# Substitutions in a minibinder against a bacterial isomerase

The target is bacterial 1-(5-phosphoribosyl)-5-[(5-phosphoribosylamino)methylideneamino] imidazole-4-carboxamide isomerase.

Target sequence: MIIFPAIDLKDGKAVRLSKGDFNRVDVFSDKPWEVAKGFEEKGAEWIHLVDLDGAKDGENKNLDVIKKIREVVNVKLQLGGGIRTLETAEMLLNMGIDRIILGTAAIENPDLLKVLVEKYKEKIAVSVDEKNGKAATKGWLEESSIDAFDLCKSLKEIGVKTIIYTDISKDGMMAGPNFDAYVKINKLGVDVIASGGVSAPEDIAVLRKADIYGAIVGKAIYLGKIKLEEVL

Starting binder: SEEERDARIRARAESMTDAELQEAEDLIKHFGERGDWSGFRIYYFVYADPDDPEEFERLNVQMKKFAKDVIEERERRRRQ

Every structure and binding effect described here is a computer prediction rather than a measurement.

## Helix 3 and the adjoining loop

Problem 1. What does the binder substitution G39A do?

Solution. It is predicted to weaken binding, so the starting binder remains the parent sequence. G39 in helix 3 only grazes target F179 and V206, whereas alanine rests against both. Binder F31 loses target F179 and binder R34 loses target A175, suggesting that the added methyl displaces its neighbours, despite new contacts elsewhere.

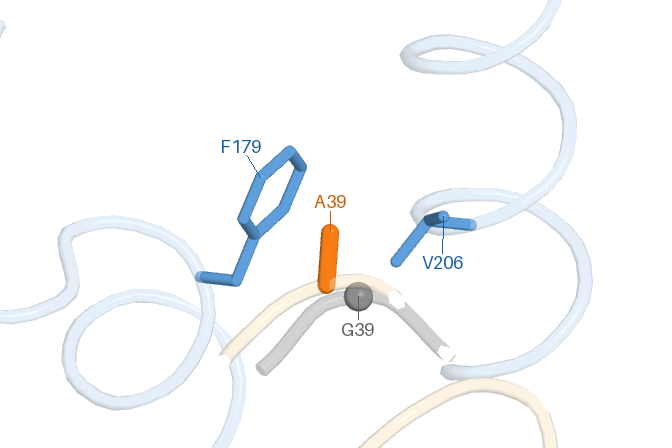
G39A beside target F179 and V206, with the old side chain gray, the new orange and target residues blue. Here and below, any dashes link polar atoms that lie close in one sampled model; the text follows the consensus of the predictions, so the two can differ.

Problem 2. How does I42V+P50V fare?

Solution. A predicted gain makes this candidate the parent sequence. The smaller V42 keeps target F179 and V206 but gives up D180 and V183, while binder V50 takes over the loop's packing against target D180 from binder Y47. Either substitution could be responsible.

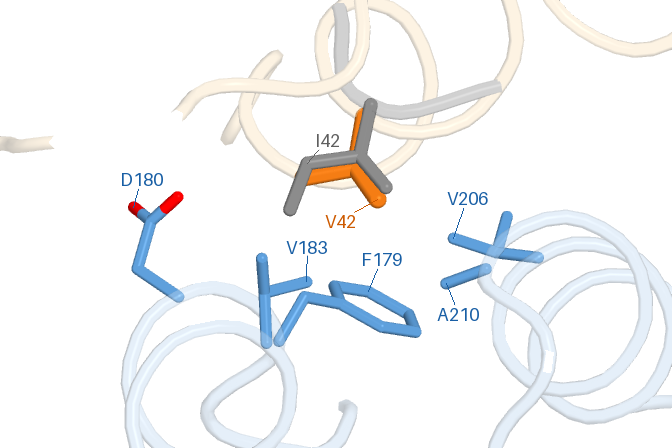
I42V among target F179, D180, V183, V206 and A210.

Problem 3. What follows from Y43F?

Solution. The predicted loss is large. Binder Y43 lies against target A205, V206 and K209, and phenylalanine retains only K209. The hydroxyl may help position the ring, although it shows no hydrogen bond to the target.

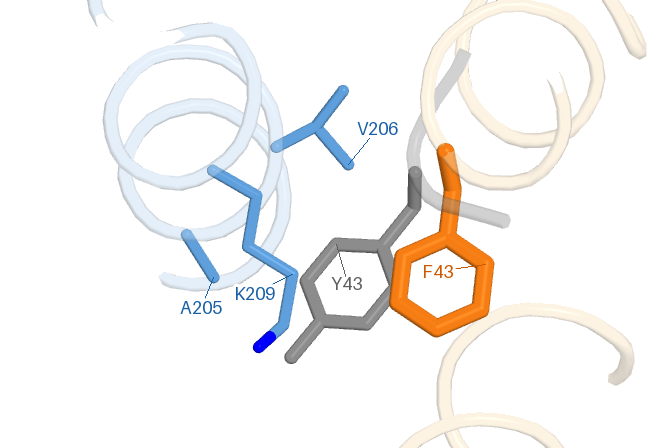
Y43F beside target A205, V206 and K209.

## Helix 2 and the polar contacts

Problem 4. How does L27V+H30Y compare with the parent sequence?

Solution. It is predicted to weaken binding greatly. In helix 2, the shorter V27 no longer reaches target E202. Binder Y30 adds packing with target A200 and D203 and hydrogen bonds to the latter, but binder R34 loses target A175 and S199. The losses apparently outweigh the additions.

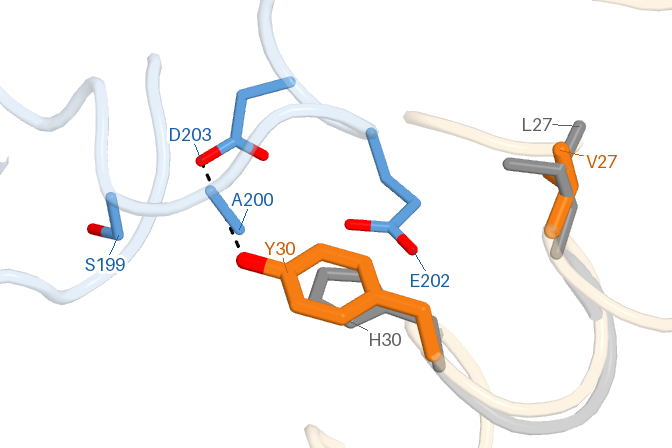
L27V+H30Y near target S199, A200, E202 and D203.

Problem 5. What happens with Y47F+A48L+V50A in the loop?

Solution. Predicted binding is essentially unchanged, and the parent sequence stays. Binder F47 gains a backbone hydrogen bond to target K187, which position 48 still only brushes, while binder A50 loses target D180. These effects may cancel.

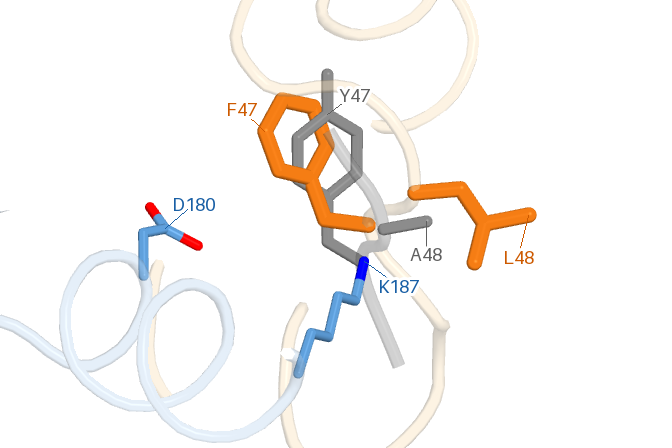
Y47F+A48L near target D180 and K187.

Problem 6. What is the effect of R34K+R41Y?

Solution. A large loss is predicted. Binder K34 preserves arginine's hydrogen bond to target S199 and salt bridge with target D203, but not its packing against A175. In helix 3, the uncharged Y41 forfeits the salt bridge with target D180, which binder V50 also leaves. Both substitutions may contribute.

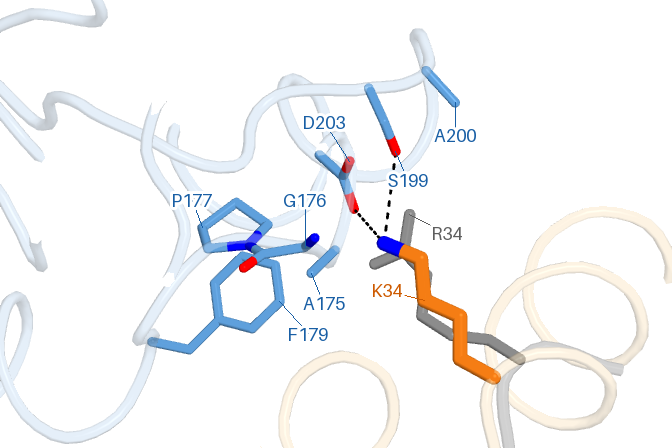
R34K amid target residues including A175, S199 and D203.

Problem 7. And L27E+F31I+R34T?

Solution. This candidate is predicted to weaken binding sharply and cannot be placed reliably on the target. The old contacts suggest why: E27 would bring negative charge beside target E202, I31 removes the ring against target F179 and V206, and T34 cannot form a salt bridge with target D203.

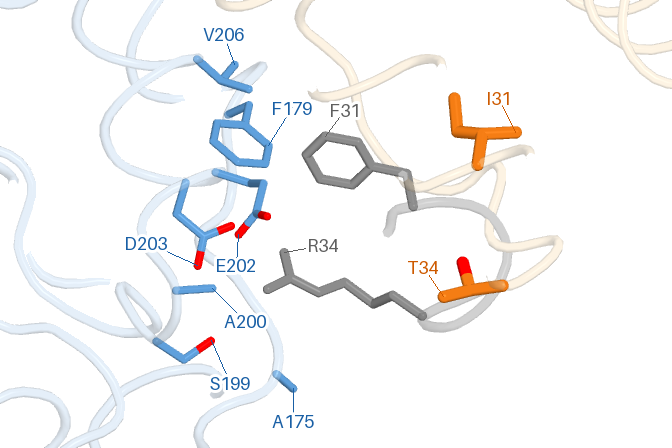
F31I+R34T laid onto the parent sequence's pose, near target F179, S199, D203 and V206.

## Around target D180, and binder helix 4

Problem 8. What does S38F do in helix 3?

Solution. It brings a large predicted loss. Serine skims target F179 and D180, and phenylalanine skims only D180. The ring may be too bulky, but these contacts do not explain the result.

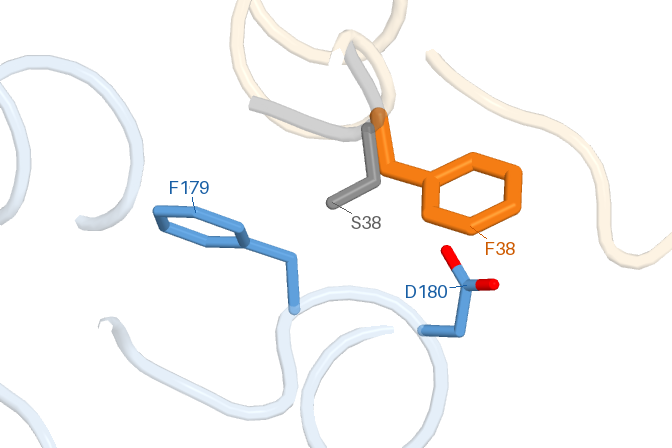
S38F beside target F179 and D180.

Problem 9. How does R41N+V46N+Y47Q perform?

Solution. Binding is predicted to weaken. None of the new amides holds a steady target contact, and binder R41's salt bridge with target D180 disappears. Binder A48 and D49 now meet D180 instead of binder V50, apparently without making up for the missing charge pair.

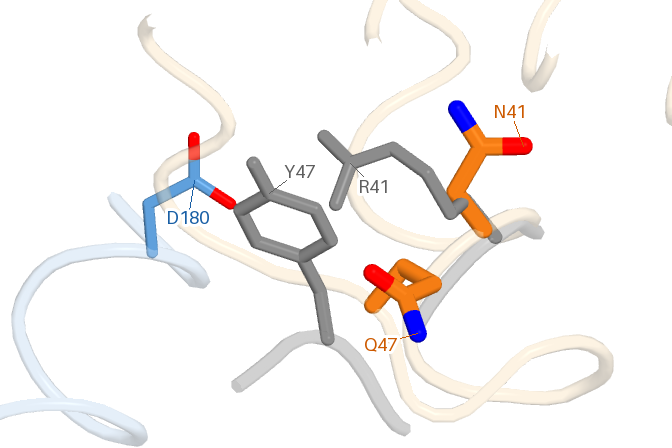
R41N+Y47Q near target D180.

Problem 10. What comes of F56L in helix 4?

Solution. It is predicted to strengthen binding and joins the parent sequence. Neither side chain has a lasting target contact, though binder V42 gains packing against target V183. The effect is probably indirect, perhaps through the way the binder's helices settle together.

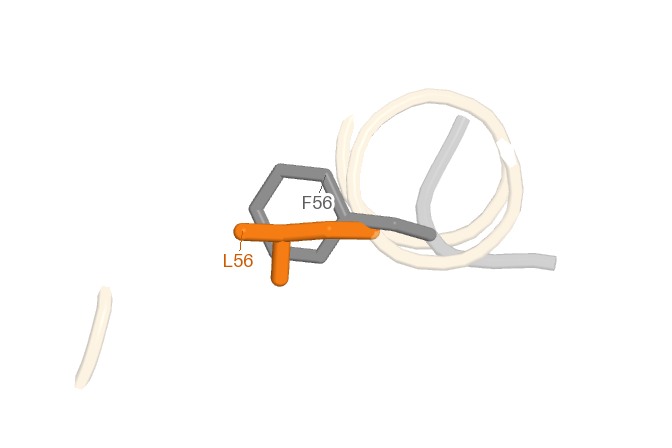
F56L, with no target residue close enough to draw.

## The hydrophobic patch and its rim

Problem 11. What does G39S+V42I+D51Y do?

Solution. The result is a large predicted loss, with no dependable model of the complex. Y51 removes the loop's salt bridge with target K184. Binder S39 and I42 may together crowd target F179 and V206, although the starting binder accommodates isoleucine.

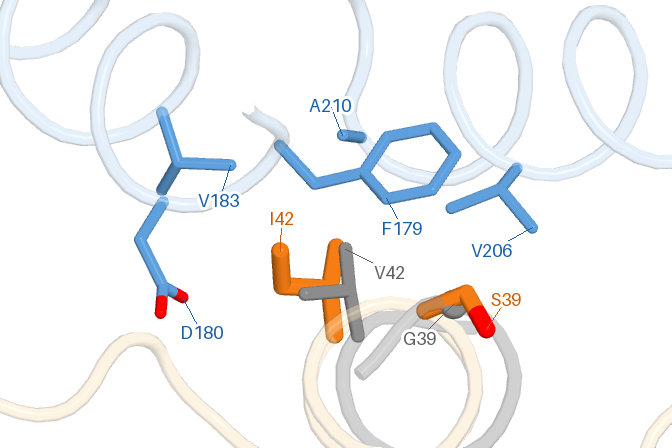
G39S+V42I near target F179, D180, V183, V206 and A210.

Problem 12. How does F31W+R34Y+A48P fare?

Solution. Binding is predicted to weaken greatly, and the binder's placement is uncertain. W31 may overfill the space by target F179 and V206, and Y34 lacks the charge that pairs with target D203. Proline could also distort the loop where binder A48 makes a backbone hydrogen bond to target K187.

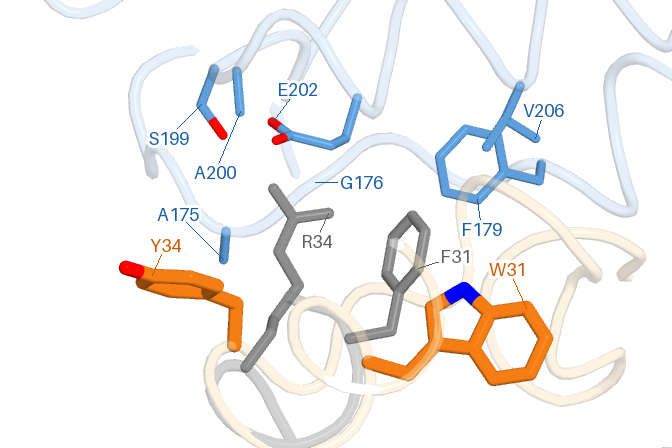
F31W+R34Y laid onto the parent sequence's pose, near target A175, F179, S199 and V206.

Problem 13. What about L27M+G39Y+Y43Q?

Solution. The predicted loss is severe, and no trustworthy arrangement emerges. Y39 adds a ring where even alanine is unfavourable, while Q43 removes one from target A205, V206 and K209. Either could explain the loss, and the effect of M27, by target E202, cannot be separated.

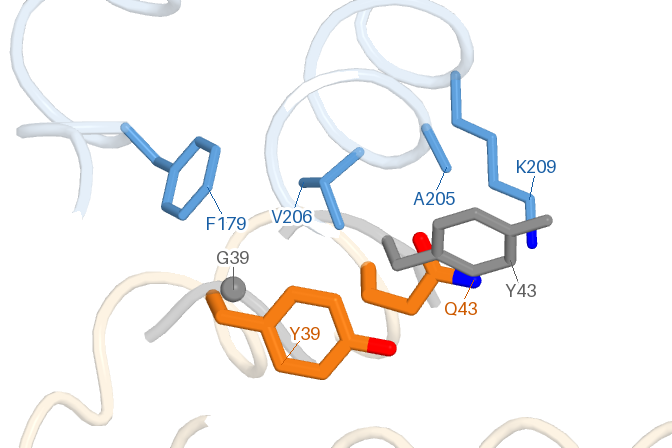
G39Y+Y43Q near target F179, A205, V206 and K209.

Problem 14. What results from F31A+S38R+Y43D?

Solution. It is predicted to weaken binding drastically, leaving the complex unresolved. The binder loses the F31 and Y43 rings that cover target V206, probably stripping away hydrophobic packing. R38 also adds bulk where phenylalanine fares poorly.

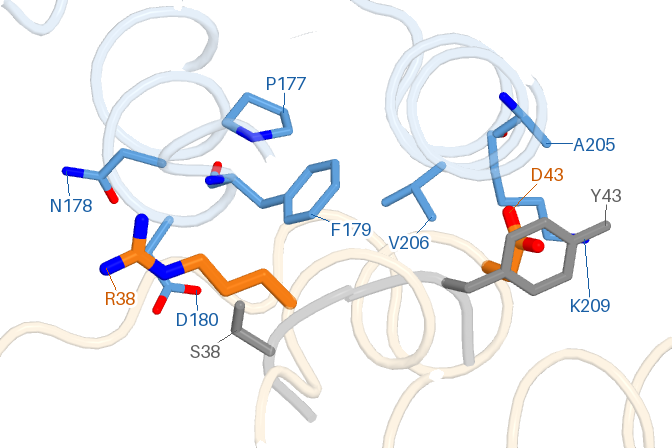
S38R+Y43D laid onto the parent sequence's pose, near target F179, D180, V206 and K209.

Problem 15. How does H30F+V46P+D69L compare?

Solution. It gives a predicted gain and is carried forward. Binder F30 keeps target E202 and adds A200, while binder R34 retains its contacts, unlike in the Y30 candidate. In the loop, P46 trades target A210 for K209, and position 69 in helix 4 remains without steady contact. The added packing may help, but no substitution is tested alone.

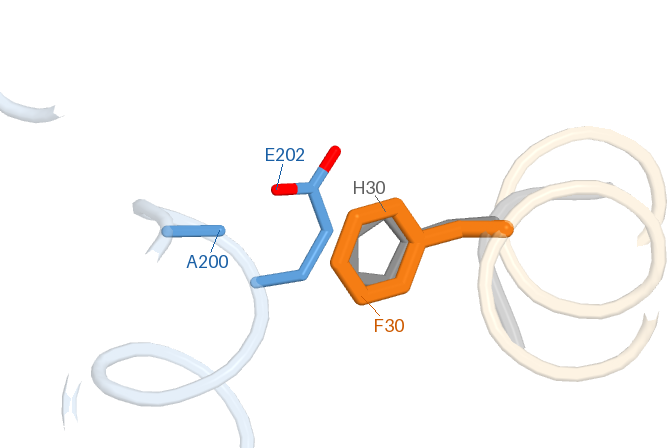
H30F beside target A200 and E202.

## The whole interface

The best design carries H30F+I42V+V46P+P50V+F56L+D69L, a large predicted gain over the start.

Final binder: SEEERDARIRARAESMTDAELQEAEDLIKFFGERGDWSGFRVYYFPYADVDDPEELERLNVQMKKFAKLVIEERERRRRQ

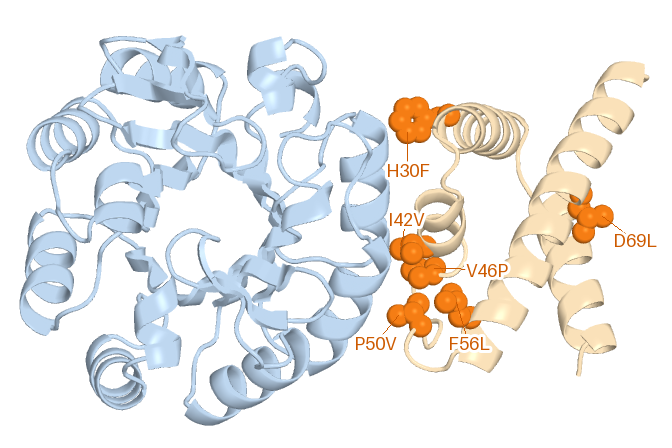
The final complex, with the target pale blue, the binder pale orange and side chains that differ from the start as orange spheres.

The predictions favor a closely fitted hydrophobic centre: binder F31 against target V206, a compact V42 against target F179, V183 and V206, and tyrosine at 43 along target A205, V206 and K209. At the edge, binder L27 and F30 supply nonpolar packing against target E202.

Around this centre, they favor complementary charges. Binder R34 pairs with target D203 while hydrogen bonding to S199 and the A175 backbone, and binder R41 pairs with target D180. The binder's acidic D49 and D51 meet target K187 and K184, respectively.

Single substitutions argue against enlarging binder G39 or S38 and against removing the Y43 hydroxyl. Combined substitutions suggest, less directly, avoiding replacement of binder L27, F31, R34, R41 or D51.